# Reading a minibinder interface on an S24 family peptidase

The target is an S24 family peptidase from Erwiniaceae, possibly a single domain of it.

Target sequence: MGFPSPAQDYIEKSISLDELCISKPHATYFMKAGRNAPTVAIVEGALLVVDSSMTPSDGAVVCAIEEGELVLRRYVKRPVHGLAELEPPCRFTAITSEEEKRNEDQTVWGVVNWWLTPASASDLICVRV

Starting minibinder: NAELLEGPSLEGMLAQAEEIADIITESYIRQGMSPEEAERVRKELVEKLKAEFRRLWEKDEAELRNN

In silico complex, binder last:
Amino acid sequence: MGFPSPAQDYIEKSISLDELCISKPHATYFMKAGRNAPTVAIVEGALLVVDSSMTPSDGAVVCAIEEGELVLRRYVKRPVHGLAELEPPCRFTAITSEEEKRNEDQTVWGVVNWWLTPASASDLICVRV
Amino acid sequence: NAELLEGPSLEGMLAQAEEIADIITESYIRQGMSPEEAERVRKELVEKLKAEFRRLWEKDEAELRNN
Repeated sequence: MGFPSPAQDYIEKSISLDELCISKPHATYFMKAGRNAPTVAIVEGALLVVDSSMTPSDGAVVCAIEEGELVLRRYVKRPVHGLAELEPPCRFTAITSEEEKRNEDQTVWGVVNWWLTPASASDLICVRV
Repeated sequence: NAELLEGPSLEGMLAQAEEIADIITESYIRQGMSPEEAERVRKELVEKLKAEFRRLWEKDEAELRNN
């Protein structure tokens, strides 16, 4: 007899986890990661689930708009409010008091809720921040 | 750094079920699953994901209507 069929195990796990990861489907966007971010276990080509209705917490991974492009950043509240690159050198861009007043929605599109990576798709990663 | 695939819509979520199933089964093939078994898994995953996405969408739609 060959290997047991792992397909049934993965099917059962995948269905349960996916239910937990999409709580606001009317505010959910699907995106694809354009480069690796190993610090947060995101691989190029990973499917990203972005919730535009969530308020980001300190340290959350967010999707933002910089220079007309959608980028992944770490949201930082302290010591200075702003966005940091996910990988070294982790360059930081402050969000000014004026941007806060106008509304950071123009810069931050949404919080990356979870992602599915091609390299280890049998283990879905759900980030609850 | 990121490419938008689908915005919020039931049709978009259902289309993403296919992509998700492809990603999962490509990983299984890399780990040694035969292409025939992977296709069977892909079909089952697509059906289960679509059912779950439809359920979640309908639940959220009912909640929005109550506002």

The 67-residue binder pairs a short strand with the backbone of target F30, K32 and L70. Its first helix covers target F30, L47 and L116, while its second runs from target A7 to H26. All structures and outcomes here are computed rather than measured.

Mutations are always in the binder. Each mutant is compared with the baseline, the best design so far.

## I20A and Y28S

What happens when two side chains in the first helix shrink?

Result: The pair is predicted to be deleterious. Binder I20 rests on target L47 and L116, and binder Y28 on target Y10. Smaller residues probably leave these surfaces exposed, though the mutant has no reliable pose to inspect.

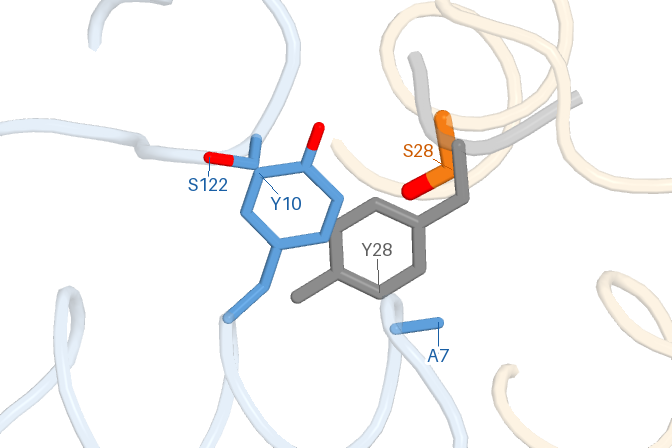
Y28S near target A7, Y10 and S122, with the old side chain gray, the new one orange and target residues blue. Throughout, dashed lines are the polar contacts of just the one model drawn; the discussion ignores those that don't recur across predictions.

## L5F and L45Q

How does an aromatic strand residue fare alongside a polar one in the second helix?

Result: The mutant ranks worse. Binder L5 lies against target F30, M31 and K32, and binder L45 against target I11. Crowding or lost hydrophobic contact could be responsible, but the mutant's placement is uncertain.

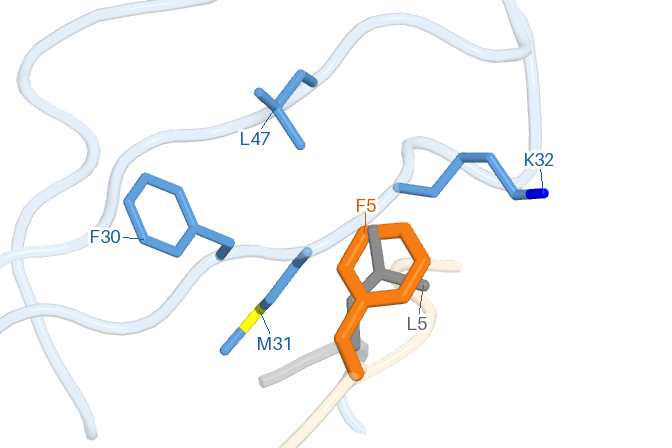
L5F beside target F30, M31, K32 and L47.

## A2N and L64F

What about larger residues near both ends of the chain?

Result: This is a predicted loss, with no dependable pose. Binder A2 touches target L70, and binder L64 meets target H26. Polar asparagine may suit the leucine poorly, although phenylalanine could equally be at fault.

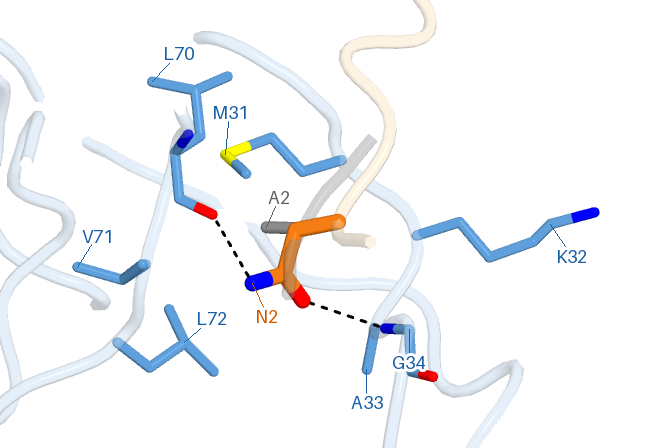
A2N near target M31, L70, V71 and L72.

## N1D and A2V

How does an acidic first residue followed by valine compare?

Result: The mutant comes out ahead in the prediction and becomes the baseline. Binder V2 keeps alanine's hold on target L70 and also reaches M31, V71 and L72, plausibly filling a hydrophobic hollow. Binder D1 retains the backbone hydrogen bond to target G34.

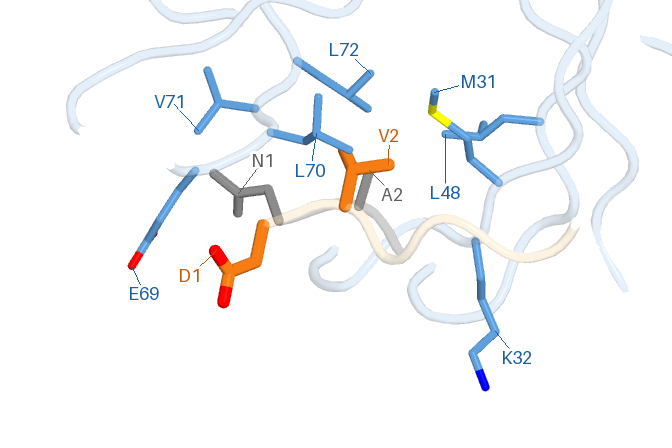
A2V and N1D with target M31, E69, L70, V71 and L72.

## E6A and S27N

What if the strand loses a charge and the first helix gains an amide?

Result: The pair is predicted to be beneficial, and both mutations carry forward. Binder A6 preserves glutamate's backbone bond and packing with target F30. Binder N27 gives up serine's hydrogen bond to target A121 and merely grazes that loop. These contacts do not explain the gain.

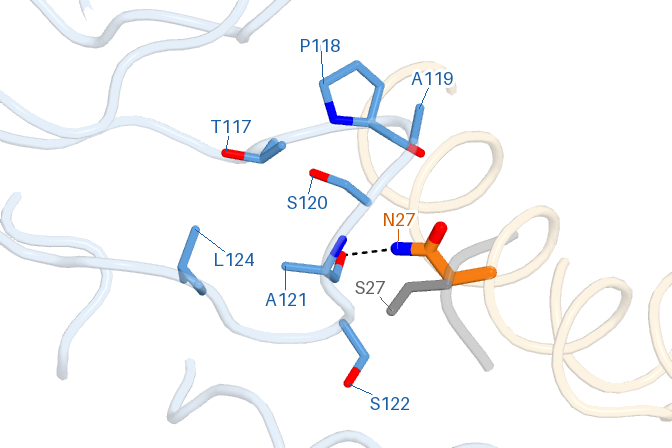
S27N alongside target T117 through S122 and L124.

## L4F and E52I

Do a ring in the strand and isoleucine in the second helix suit the target?

Result: The predicted loss is large, and the mutant cannot be placed with confidence. Binder L4 sits against target Y29 and M31, and binder E52 against target L17. The ring may be too bulky, but its effect cannot be separated from losing the glutamate.

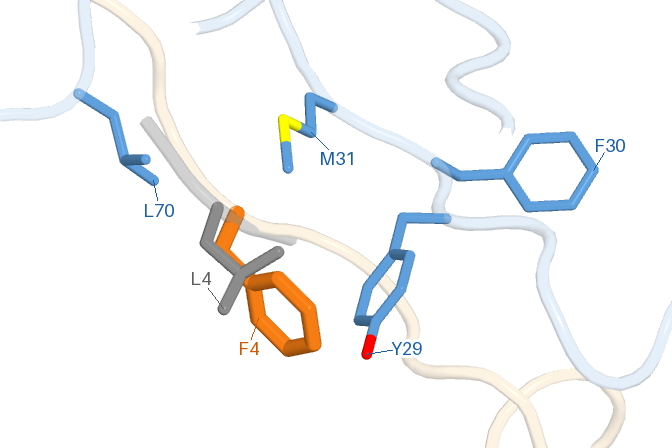
L4F beside target Y29, F30, M31 and L70.

## D1N

What does restoring asparagine at the first position do?

Result: It is predicted to be neutral, so D1 stays. Asparagine removes a negative charge near target E69, touches target R35 and keeps the backbone bond to target G34. This indifference suggests that A2V supplied the earlier gain.

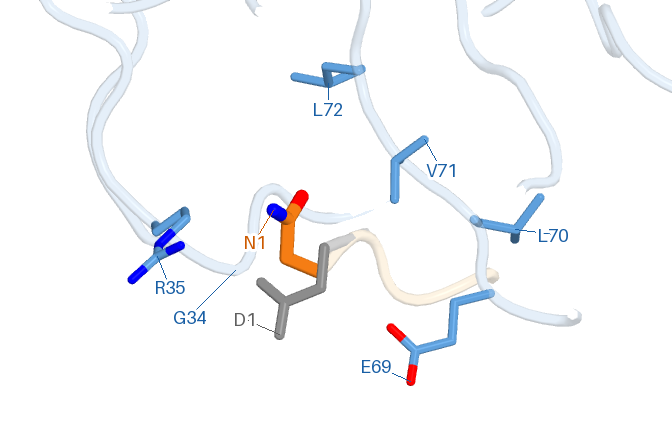
D1N near target G34, R35 and E69.

## M13L and D60E

How do two conservative swaps, one per helix, perform?

Result: They are predicted to strengthen binding and join the baseline. Binder L13 keeps methionine's contact with target F30 but loses I22 and P25 in this model. Binder E60 drops a hydrogen bond to the target H26 side chain, keeps one to its backbone and reaches target K24. A longer acid near lysine may help, though neither mutation is tested alone.

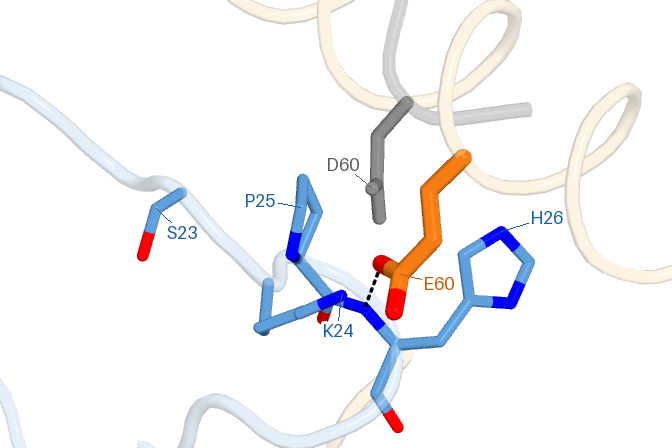
D60E beside target K24, P25 and H26.

## F53Y

What difference does one hydroxyl in the second helix make?

Result: It brings a predicted gain and is kept. The ring still rests on target I22, while tyrosine adds a hydrogen bond to the target L20 backbone. Binder I20 and L49 also pick up contact with that leucine. The hydroxyl probably anchors a ring that already fits.

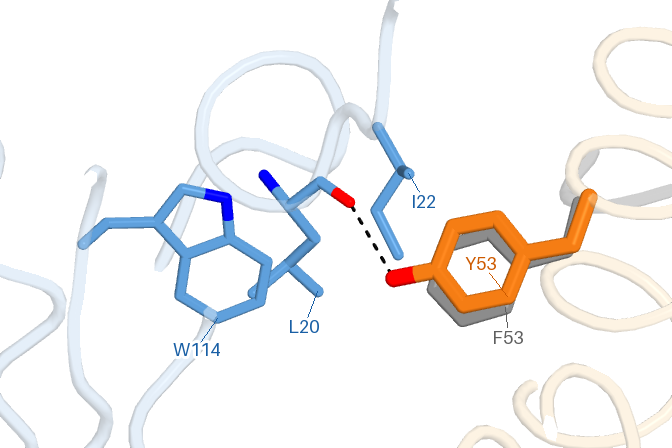
F53Y with target L20, I22 and W114.

## R30N

What follows from shortening an arginine in the first helix?

Result: The prediction is essentially unchanged, and R30 remains. Arginine touches target A119 and bonds to its backbone, whereas asparagine only brushes the loop. That bond apparently contributes little.

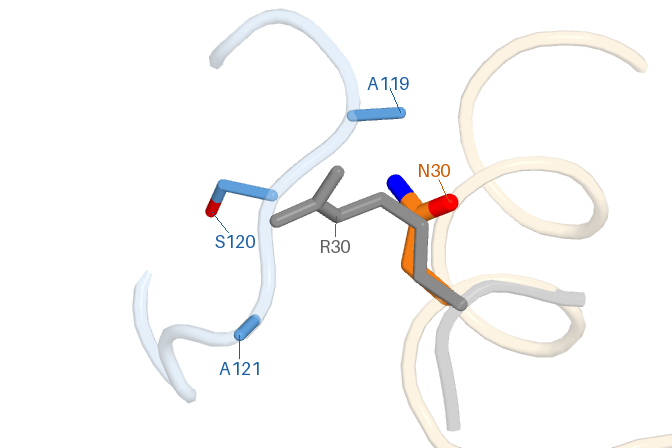
R30N near target A119, S120 and A121.

## P8S and I24Y

How do serine in the loop after the strand and tyrosine in the first helix fare?

Result: The mutant ranks far worse. Binder S8 gains a backbone bond with target H26 and still touches Y29, but loses proline's contact with A27. Binder Y24 meets target L20 and L116 instead of L124, while binder Y28 and M33 lose contact with target S14 and Y10, respectively. A looser loop or an oversized ring may disturb the fit.

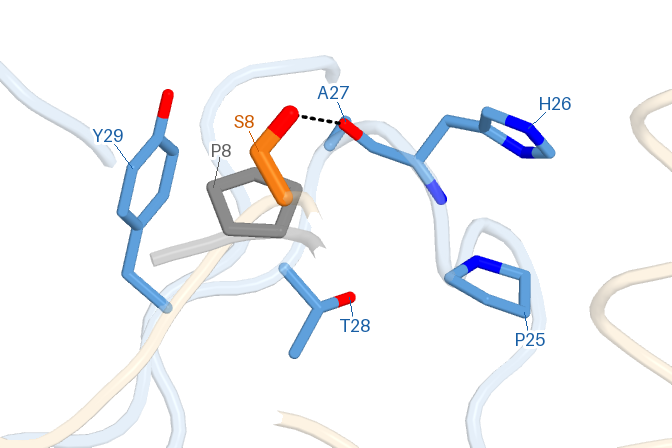
P8S beside target H26, A27 and Y29.

## A6M and Y53L

What if the strand gains methionine while the second helix trades tyrosine for leucine?

Result: The pair is predicted to be strongly deleterious, leaving no trustworthy pose. Leucine cannot supply tyrosine's hydrogen bond to target L20, a plausible cost. Methionine replaces an alanine against target F30, and its share is unknown.

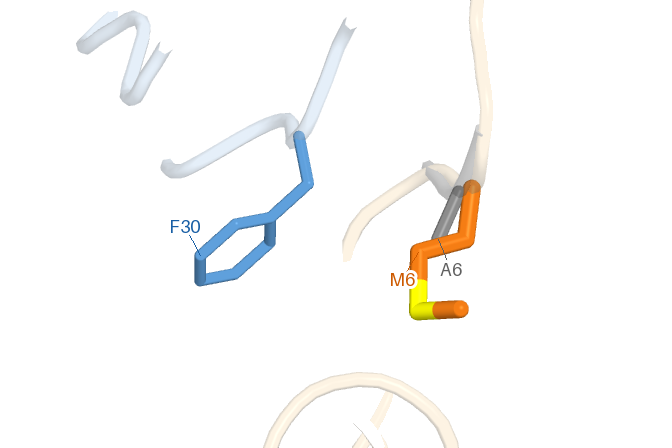
A6M next to target F30.

## E60I and E63D

What comes of changing two glutamates late in the second helix?

Result: The mutant falls far behind in the prediction, and its binding mode is unresolved. Binder E63 has no lasting target contact, so suspicion falls on E60I. Isoleucine's side chain cannot bond to the target H26 backbone, as both aspartate and glutamate do.

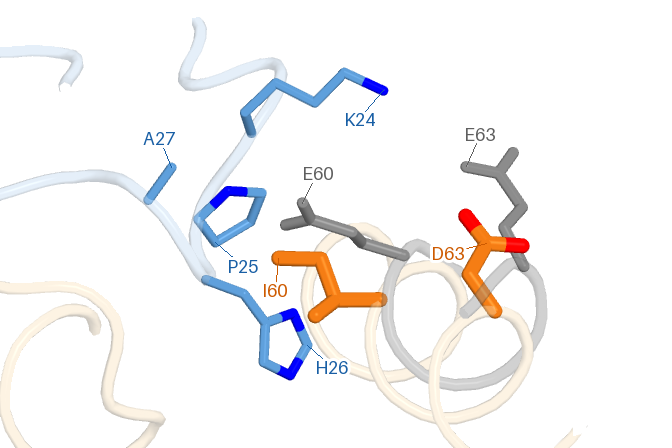
E60I and E63D laid onto the earlier design's pose, near target K24, P25, H26 and A27.

## E63R

Does reversing the charge at binder position 63 matter?

Result: It is predicted to be neutral and is not adopted. Arginine puts a positive charge near target K24, which binder E60 stops touching. This tolerance further points to E60I as the likely cause of the previous loss.

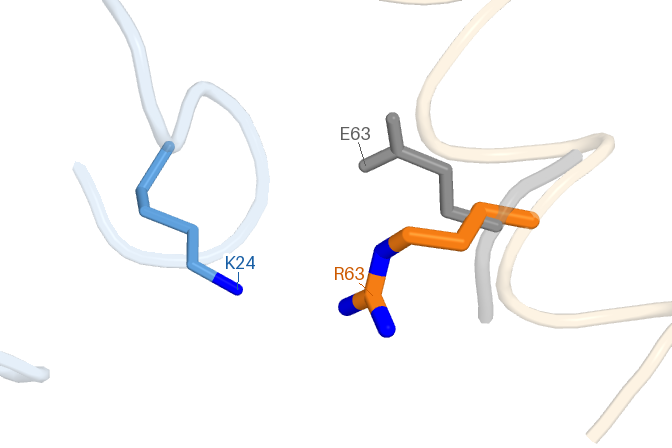
E63R near target K24.

## M33F and E37I

What do hydrophobic replacements around the turn between the helices achieve?

Result: The mutant ranks about level, leaving the baseline unchanged. Binder F33 extends methionine's contact with target Y10 to A7 and I11. Binder I37 rests on target A7 and Q8, where glutamate only skims P6. However, binder Y28 leaves target Y10, so the new packing may simply replace old packing.

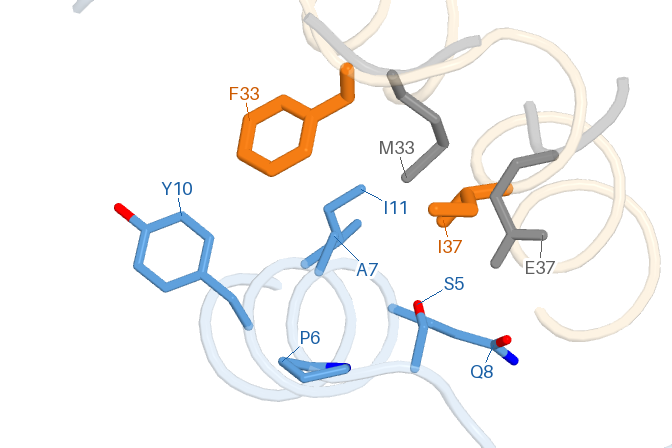
M33F and E37I with target A7, Q8, Y10 and I11.

## Q16G and N27S

How do two smaller residues in the first helix compare?

Result: The pair is predicted to be beneficial and becomes the baseline. Binder G16 largely gives up glutamine's contact with target F30. Binder S27 keeps asparagine's contact with target L124 and adds a hydrogen bond to the S122 backbone. That bond may help, but position 27 changes in both directions in improved mutants, so credit remains uncertain.

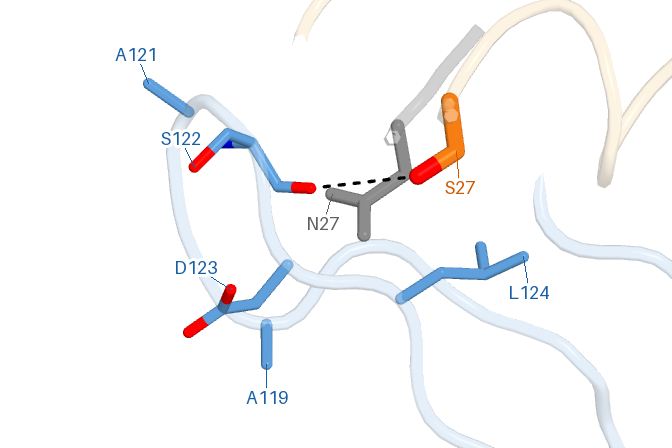
N27S beside target A121, S122 and L124.

## The best design

Final sequence: DVELLAGPSLEGLLAGAEEIADIITESYIRQGMSPEEAERVRKELVEKLKAEYRRLWEKEEAELRNN

This design ranks far better than the start and has a confidently predicted interface. It carries N1D, A2V, E6A, M13L, Q16G, F53Y and D60E, with position 27 back at serine.

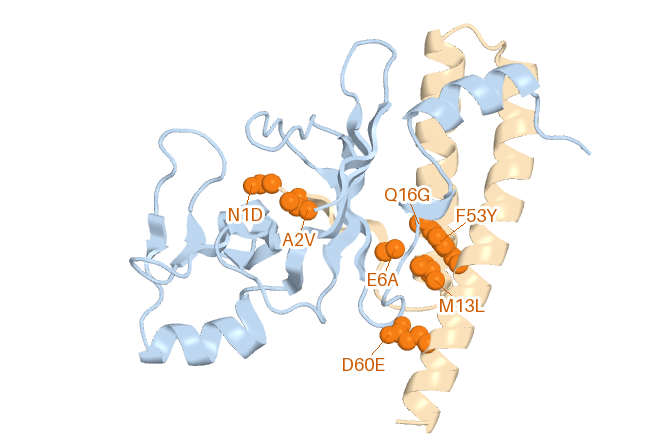
The final complex, with the target pale blue, the binder pale orange and side chains that differ from the start as orange spheres.

## What this target wants

The predictions favor a binder strand paired with target F30, K32 and L70. Valine at binder position 2 covers the hydrophobic patch around target M31 and L72, with leucines at 4 and 5, alanine at 6 and proline at 8 continuing the fit.

In the first helix, the favored design places aliphatic residues at 13, 20, 23 and 24 against target F30, L47, L116 and L124. In the second, the clearest preference is tyrosine at 53, combining packing on target I22 with a hydrogen bond to the L20 backbone. An acid at binder position 60 bonds to the target H26 backbone, beside binder W57 on target P25 and H26.

The predictions discourage aromatics at binder positions 4, 5, 24 and 64, asparagine at 2, and aliphatic replacements at 53 and 60. They also disfavor shrinking 20 and 28, or replacing P8, L45 and E52. Each warning is tentative because it comes from paired mutations. The changes tried at binder positions 1, 30 and 63, and at 33 and 37 together, make little predicted difference.